# Redesigning a minibinder against a YbaB/EbfC family protein

The target is a YbaB/EbfC DNA-binding family protein from Actinomycetes.

Target sequence: MRIEVEGSNPTADLESLRDWFAEVDELRGRVDEIQAPAGADKLGPLLEALSVAAGSGGVAAAVAASVIAWLRTRAGVVRVRVERPDGTKVSVDATSVRTLSPEAVRAQVEQLLSAIEPPR

Starting design, an 86-residue minibinder: MLKVKVEKTKKGLLILEVNFDGKFVFQVSKKSPDYKDVKEEITLKGENLEEDVEKIIKVIKSSNLSEEDKEFIIKNVRFTIKILRR

A model of the two together, with the target as the first chain:
């Protein structure tokens, strides 16, 4: 699955999310970087997205929980988009999840997981 | 104010977006081979989320979407109740 971040500093946020995933045991060895080629006016390639090898519901659950937890740590306007190989996409942002109750956070995680988990 | 947007584009993209009190809650989309041009936008007070979601589901069931696309939208819009309850 492909994970993108939108906001005022998407590259820095995506690097932060990458580092966040590195601390999650279920995601160890499953996260790759996707870099955009450098343009004529730019220095070097930029981190464009993360790719997660999510062939099981357990890895998908770890992604869903980790993304929501990470979003709750963001102070600014940040949106995460997760895309499955079949083209299913889901977006959630930090402003919507930062103020949720624990039960509502769990429901947001369940919504995200429902969209990204592999078909039966 | 609960605002729900459902769109099926001519290129086969099915989209559900949910906003509440002007804040983005979630958006989900998928590719679907049913190439219809459907657009529904529903705004409700959000005072009784269970009742409001059932009204949305009735609108979706009456739409020109395929049964598969209706099921996808209904499944996802039901999360709104749990996400937004207090």
């Amino acid at each position: 699955m492909r994970i993108e971040v939108e906001g005022s500093n998407p590259t820095a946020d995506l690097e932060s999310l990458r580092d966040w995933f590195a601390e999650v045991d279920e995601l160890r060895g499953r996260v790759d970087e996707i870099q955009a080629p450098a343009g004529a006016d730019k220095l070097g390639p930029l981190l464009e997205a993360l790719s997660v090898a999510a062939g099981s519901g357990g890895v998908a659950a770890a992604v869903a929980a980790s993304v929501i937890a990470w979003l709750r740590t963001r102070a600014g306007v940040v949106r995460v988009r997760v895309e499955r190989p079949d083209g299913t996409k889901v977006s959630v942002d930090a402003t919507s999840v930062r103020t949720l109750s624990p039960e509502a956070v769990r429901a947001q995680v369940e919504q995200l997981l429902s969209a990204i988990e592999p078909p039966r | 104010m609960l605002k729900v947007k459902v769109e099926k584009t001519k290129k086969g993209l099915l989209i559900l977006e949910v906003n509440f009190d002007g804040k983005f809650v979630f958006q989900v989309s998928k590719k679907s081979p049913d190439y219809k041009d459907v657009k529904e936008e529903i705004t409700l007070k959000g005072e009784n989320l269970e009742e409001d979601v059932e009204k949305i589901i009735k609108v979706i069931k009456s739409s020109n979407l395929s049964e598969e696309d209706k099921e996808f939208i209904i499944k996802n819009v039901r999360f709104t109740i749990k996400i937004l309850r207090r």

The structures and the direction of every binding change described here were predicted computationally, and none was confirmed by measurement.

## 1. K31E and F79L

The first design carried two edits to the starting design, K31E in strand 3 of the binder and F79L in its helix 2. Together they were predicted to weaken binding greatly. F79 had lain against E110, Q111 and S114 on a target helix, while K31 only grazed G87. The new model gave no reliable placement, so neither replacement's contacts could be read. Leucine lacks the broad aromatic face of phenylalanine, which may have cost contact, but the two edits were not separated. The starting design remained the best design so far.

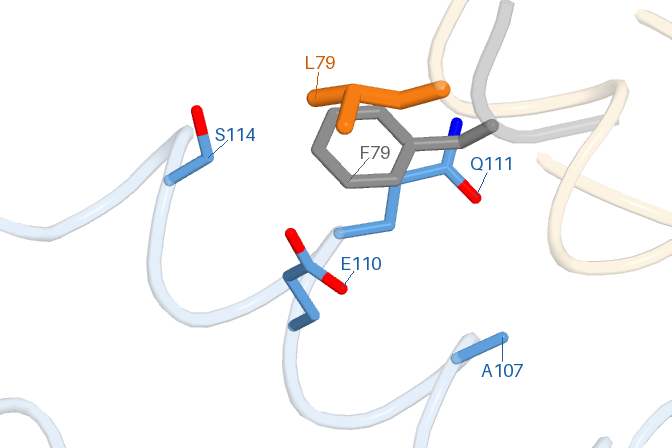
Close-up of F79L, with the old side chain in gray, the new one in orange and target residues A107, E110, Q111 and S114 in blue. Throughout, dashed lines are the polar contacts of just the one model drawn; the text goes by what most predictions agree on, which may be fewer bonds.

## 2. V28I and F79I

This design paired V28I in strand 3 with F79I in helix 2, again on the starting design. The modelled interaction became much weaker. I28 gained contact with the target's T88 and kept V90 and A115, but I79 touched only Q111, where F79 had also reached E110 and S114. The smaller isoleucine probably covered less of the target helix, though the pair was tested only as a pair. Neither edit was kept.

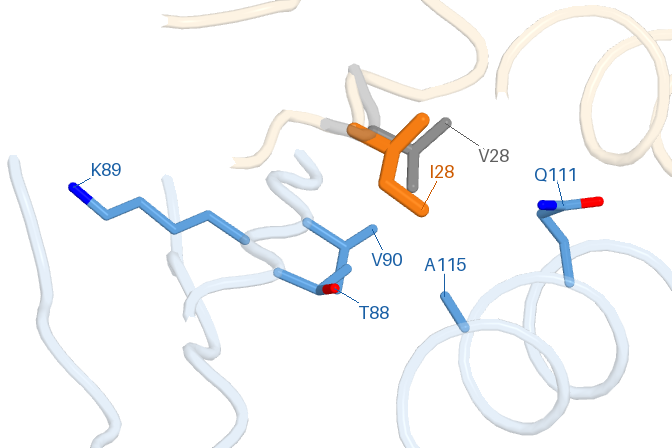
Close-up of V28I beside target residues T88, K89, V90, Q111 and A115.

## 3. F24S and F26M

Two phenylalanines in strand 3 were changed here, F24 to serine and F26 to methionine. The design fell far behind in the prediction. F24 had rested against R79, S91, V92 and D93 on the target's strands, and its backbone hydrogen-bonded to S96. F26 had covered Q111. The variant could not be placed with confidence, so no new contacts are known. Serine is small and polar, and so a likely poor substitute for an aromatic ring beside V92. The share owed to F26M stayed unknown, and the starting design was still the one to beat.

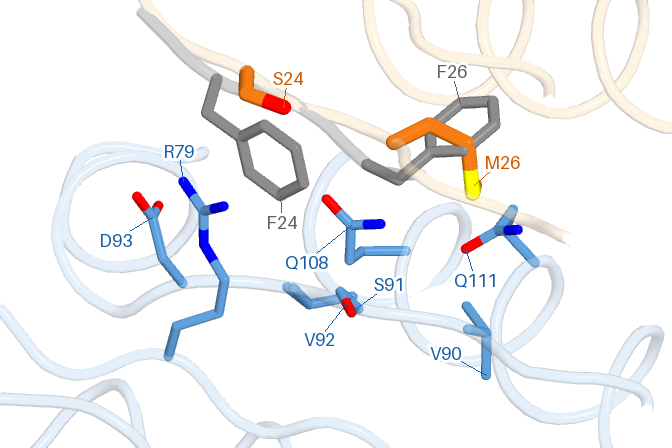
Close-up of F24S and F26M, laid onto the earlier design's pose, near target residues R79, V90, S91, V92, D93, Q108 and Q111.

## 4. F24Y and F26Y

The same two positions both became tyrosine. This was expected to hurt binding badly. Tyrosine keeps the aromatic ring and adds a hydroxyl, so the edit was gentler on paper than the last one. Even so, the model offered no dependable position from which to read Y24 or Y26. One possible reason is that the added polar groups did not suit surfaces that the plain rings had covered. Both edits were dropped.

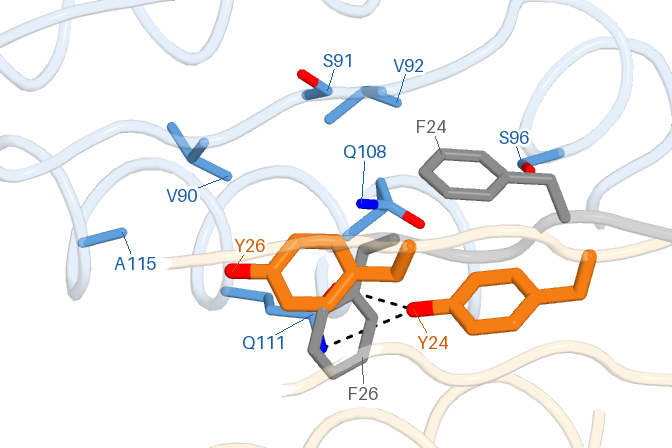
Close-up of F24Y and F26Y near target residues V90, S91, V92, S96, Q108, Q111 and A115.

## 5. V28P and K31L

V28P and K31L, both in strand 3, were made together on the starting design. They were predicted to be strongly damaging. V28 had made only light contact with K89, V90, Q111 and A115, and K31 with G87, so little side-chain contact was at stake. V28 does, however, sit between Q27 and S29, whose backbones hydrogen-bond to the target's S91 and K89. Proline has no backbone N–H and often disturbs strands, which may have upset that pairing. The variant's own pose was too uncertain to check this, and the best design so far did not change.

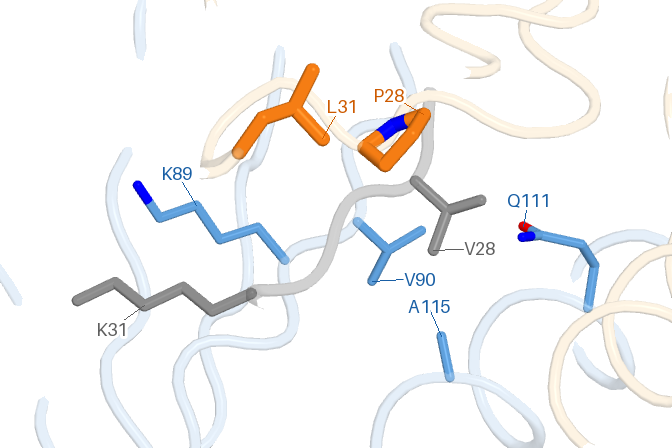
Close-up of V28P and K31L, laid onto the earlier design's pose, near target residues K89, V90, Q111 and A115.

## 6. F26W and F79R

Here F26 in strand 3 became tryptophan and F79 in helix 2 became arginine. The design came out far behind the starting design. Both original rings had touched Q111, with F79 also reaching E110 and S114. Arginine might have been drawn to the acidic E110, but no trustworthy arrangement emerged to show it. Tryptophan is bulkier than phenylalanine and may not have fitted, while arginine gave up an aromatic contact. Which edit did more harm cannot be said, and neither went forward.

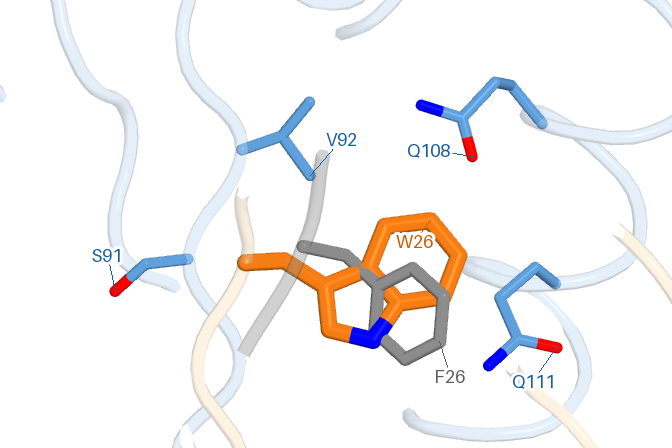
Close-up of F26W near target residues S91, V92, Q108 and Q111.

## 7. I83V

A single edit, I83V, shortened a side chain in helix 2. It was predicted to weaken binding, plainly but not drastically. I83 had nestled against A107, Q108 and Q111 on the target helix, and V83 kept the first two but lost Q111. Elsewhere, N76 gained a hydrogen bond to Q111, while the backbone hydrogen bond from F24 to S96 disappeared. Valine is one carbon smaller than isoleucine, which fits the lost contact. The starting design kept its place.

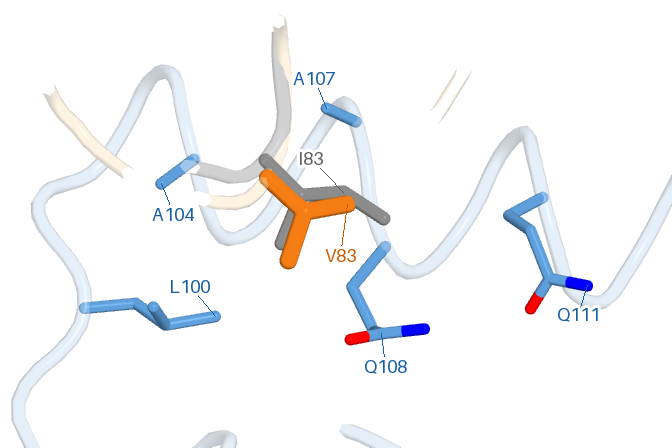
Close-up of I83V near target residues L100, A104, A107, Q108 and Q111.

## 8. F24L and K82E

F24L in strand 3 was combined with K82E in helix 2. The modelled interaction became much weaker. F24 had its contacts with R79, S91, V92 and D93, and K82 lightly met A104, A107 and E110. No confident placement was available for either new side chain. The K82E edit put a negative charge near the target's negative E110, where repulsion is a reasonable suspicion, but the loss of the ring at position 24 may have mattered as well. Both edits were discarded.

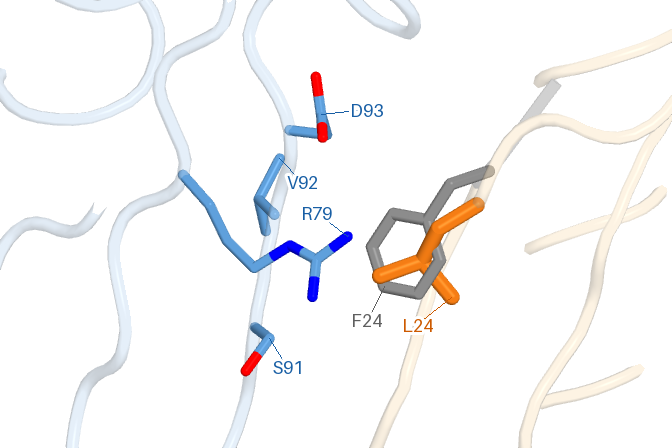
Close-up of F24L near target residues R79, S91, V92 and D93.

## 9. F24Y

F24Y was now tried alone on the starting design. The prediction put it far behind. This time the new contacts could be read: Y24 left R79, S91, V92 and D93, lay against S96 instead, and hydrogen-bonded to Q108 and Q111. The backbone hydrogen bond to S96 now came from V25, and F26 and V28 both gained contact with V90. The polar hydroxyl probably favored the glutamines over the original site, and these new contacts did not make up for the old ones. With no second edit present, the loss belongs to F24Y itself.

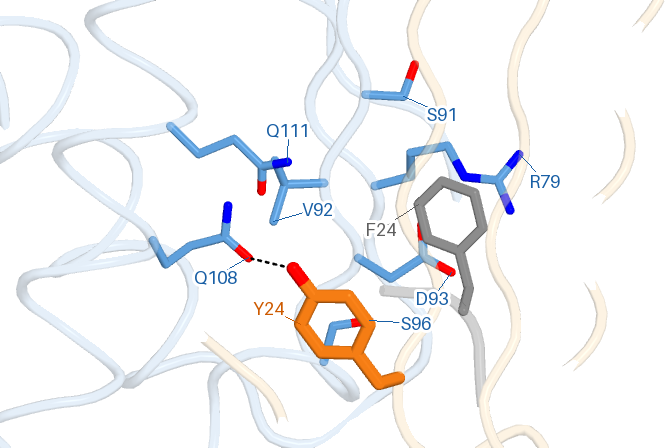
Close-up of F24Y near target residues R79, S91, V92, D93, S96, Q108 and Q111.

## 10. F24E and F26H

The strand 3 phenylalanines were changed once more, to glutamate at 24 and histidine at 26. Together these edits were expected to hurt binding severely. They replaced the ring that had met R79, S91, V92 and D93 and the one that had covered Q111. The model did not settle on a believable pose. Glutamate could in principle attract R79, but it is charged where a greasy ring had touched V92, and D93 is negative too. The effect of F26H alone was left open, and the starting design still led.

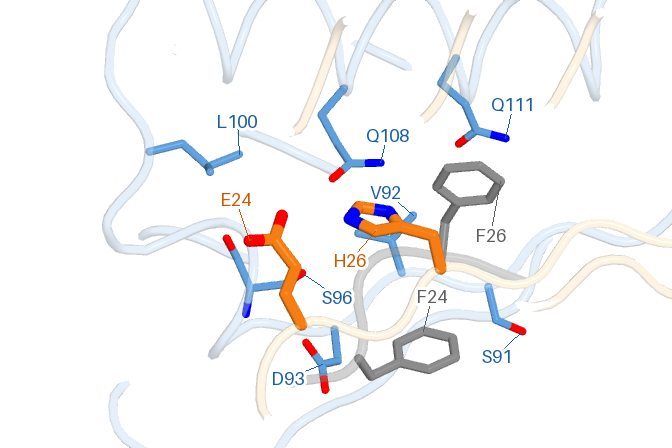
Close-up of F24E and F26H, laid onto the earlier design's pose, near target residues S91, V92, D93, S96, L100, Q108 and Q111.

## 11. Q27H and S29A

This design changed two strand 3 residues, Q27 to histidine and S29 to alanine. It was predicted to bind far more weakly. In the starting design both residues met the target through their backbones, Q27 with S91 and S29 with K89. Side-chain edits leave the backbone groups in place, so those contacts do not explain so large a loss, and the variant's uncertain pose gave no further clue. Neither edit was carried forward.

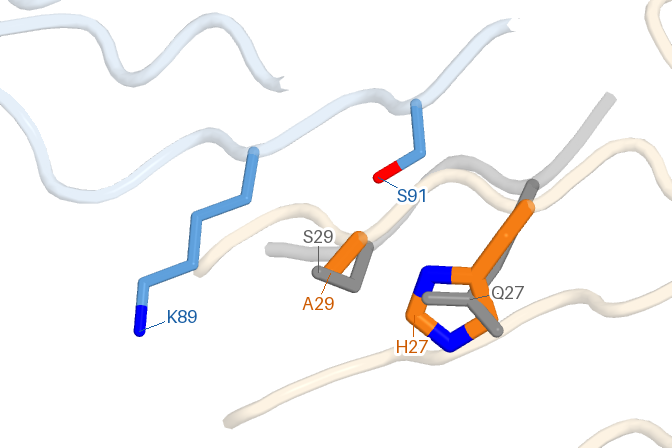
Close-up of Q27H and S29A near target residues K89 and S91.

## 12. Q27E

Q27E was made alone in strand 3 of the starting design. It was predicted to be tolerated, with binding about the same. E27 kept the backbone-to-backbone hydrogen bond with S91, and N76 gained a hydrogen bond to Q111. Because the main contact at position 27 runs through the backbone, exchanging one side chain for another of similar size probably made little difference. With no gain to justify it, the edit was not adopted.

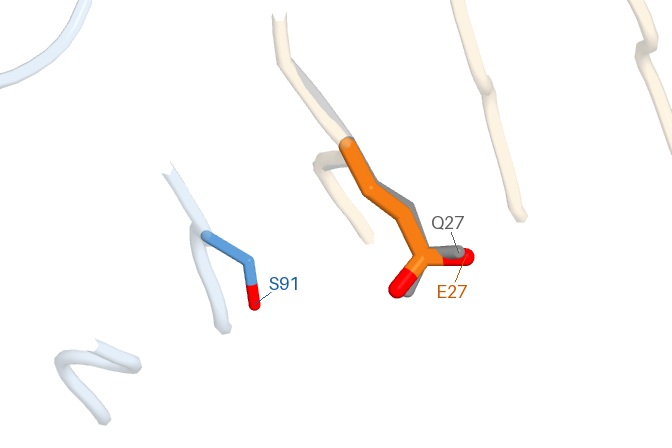
Close-up of Q27E near target residue S91.

## 13. F26H and K82D

F26H in strand 3 was paired with K82D in helix 2. The design fell well behind in the prediction. F26 had covered Q111, and K82 had lightly touched A104, A107 and E110. Neither new side chain could be placed reliably. Aspartate near E110 sets two negative charges close together, a plausible source of harm, while histidine offers a smaller, more polar ring than phenylalanine. The two effects remained entangled, and the starting design was retained.

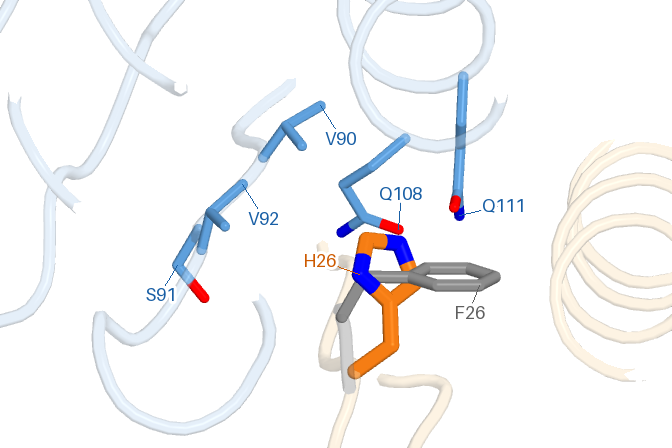
Close-up of F26H near target residues V90, S91, V92, Q108 and Q111.

## 14. F79N and R85H

Here F79 in helix 2 became asparagine, and R85, in a loop near the end of the chain, became histidine. The pair was predicted to be highly damaging. N79 made only faint contact with Q111 and S114 and lost E110. H85 had no lasting contact, whereas R85 had formed a salt bridge with the target's E103. A small polar side chain in place of a ring, and a lost charge pair, could each have contributed. Both edits were set aside.

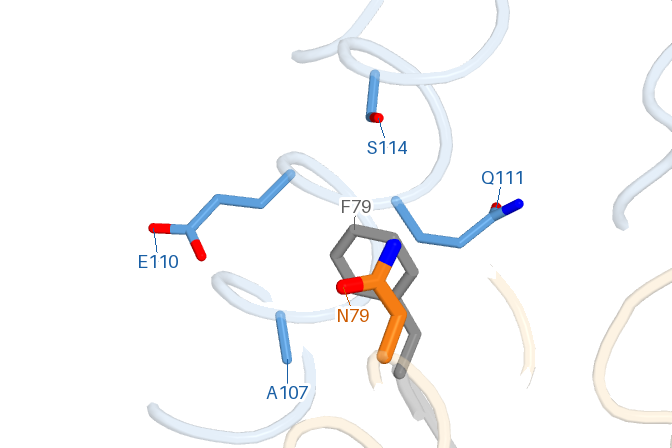
Close-up of F79N near target residues A107, E110, Q111 and S114.

## 15. K82N and R85N

Two basic residues, K82 in helix 2 and R85 in the following loop, were both changed to asparagine. The modelled interaction became far weaker. N82 brushed only A107, losing A104 and E110, and N85 lost the salt bridge with E103. There were gains elsewhere, as V25 formed a backbone hydrogen bond to S96 and F26 touched V90 and V92, but they did not compensate. Removing two positive charges beside acidic target residues probably hurt, though the design does not show which mattered more. The starting design went on unchanged.

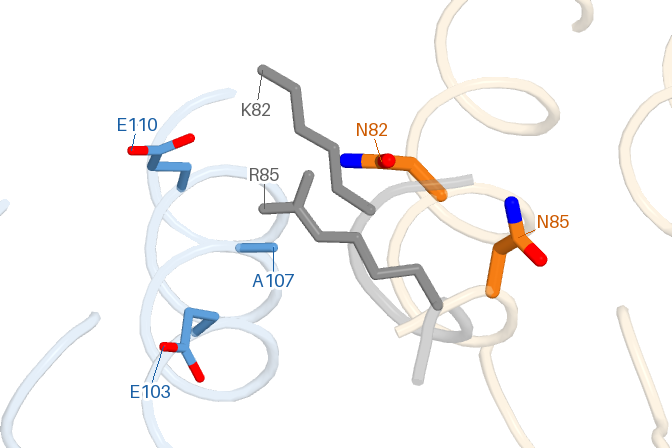
Close-up of K82N and R85N near target residues E103, A107 and E110.

## 16. R86Q

R86Q changed the binder's final residue, which lies in a loop. It came out ahead in the prediction and became the best design so far, so Q86 was carried forward. R86 had no steady contact with the target, and Q86 only skimmed S101. Elsewhere, K82 formed a salt bridge with E110. That new charge pair may account for part of the gain, but the contact at position 86 itself is too slight to explain much.

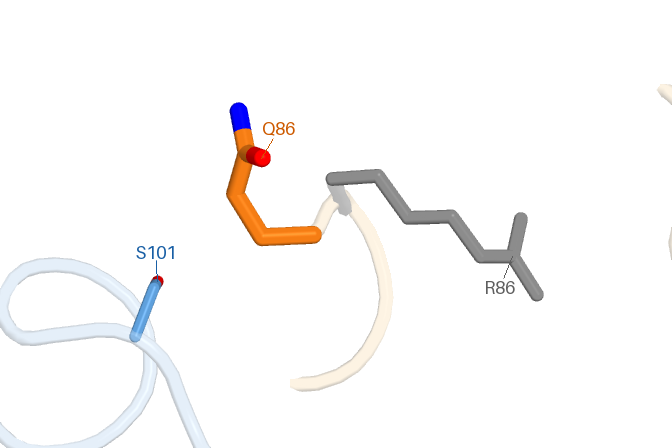
Close-up of R86Q near target residue S101.

## 17. Q27E and K31P

Q27E returned, now with K31P, both in strand 3 and both added to the design carrying R86Q. Together they were predicted to strengthen binding, and both were kept. E27 held the same backbone pairing with S91. P31 settled firmly against D86 and G87 in the target, which K31 had only grazed. Q27E had made little difference alone on the starting design, so K31P may be the larger contributor, but it was never tested by itself. Its compact, nonpolar ring may simply suit close contact with G87.

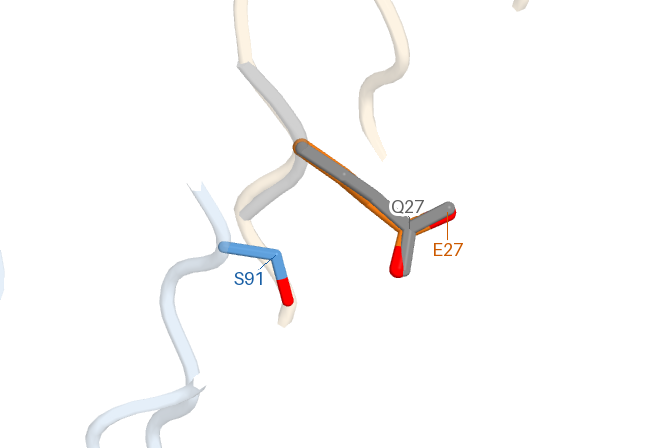
Close-up of Q27E near target residue S91.

## 18. V28I and F79M

V28I and F79M were added to the design carrying Q27E, K31P and R86Q. The pair was predicted to be tolerated, leaving binding about level. I28 gained T88 and kept A115, but lost its light contacts with K89 and V90. M79 kept Q111 and S114 but lost E110, while K75 gained a hydrogen bond to S114. Methionine is long and nonpolar, which may be why it stood in reasonably well for phenylalanine. Without a gain, neither edit was adopted.

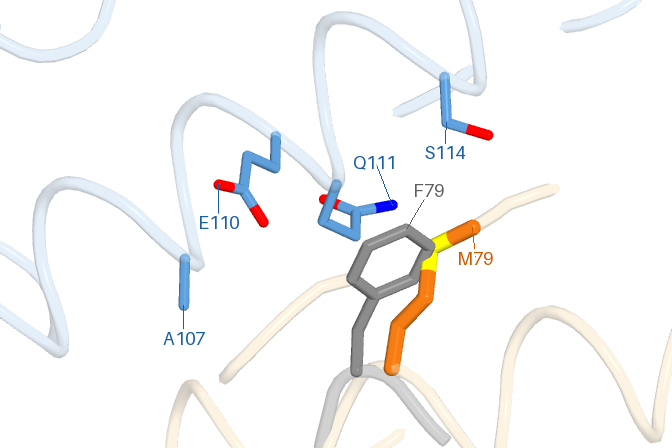
Close-up of F79M near target residues A107, E110, Q111 and S114.

The overall best was therefore the starting design with Q27E, K31P and R86Q, predicted to bind better than the design it came from.

Final design: MLKVKVEKTKKGLLILEVNFDGKFVFEVSKPSPDYKDVKEEITLKGENLEEDVEKIIKVIKSSNLSEEDKEFIIKNVRFTIKILRQ

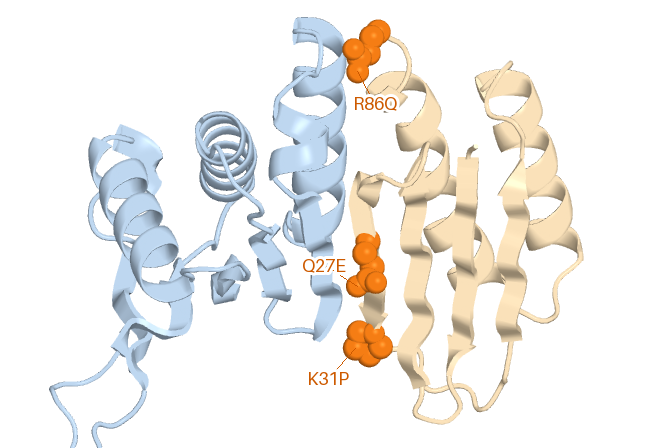
The whole final complex, with the target in pale blue, the binder in pale orange and the side chains that differ from the start as orange spheres.

## What this target wants from a binder

The predictions favor a binder that lays a strand along the target's strand at K89 and S91 while a helix covers the target helix from A107 to S114.

On the binder strand, position 24 favors phenylalanine. Tyrosine alone was predicted to be very damaging there, and serine, leucine and glutamate failed in company with other edits. Phenylalanine also looks the safest choice at 26, although every replacement there was tested alongside another edit. Positions 27 and 29 serve mainly through their backbones. Glutamate is tolerated at 27, but the poor result for Q27H with S29A warns against assuming that any side chain will do. Proline at 31 appears to suit D86 and G87, whereas proline at 28, between the pairing residues, is best avoided.

On the binder helix, position 79 wants a large nonpolar side chain. Phenylalanine is the safest, and methionine was tolerated alongside V28I. Position 83 favors isoleucine over the shorter valine. Positive charge at 82 and 85 seems to suit the acidic E110 and E103, and acidic residues at 82 are a poor bet. That advice is tentative, because those edits always came in pairs and the R85 salt bridge is not among the final design's main predicted contacts. At 86, glutamine is favored over arginine, for reasons the contacts only partly reveal.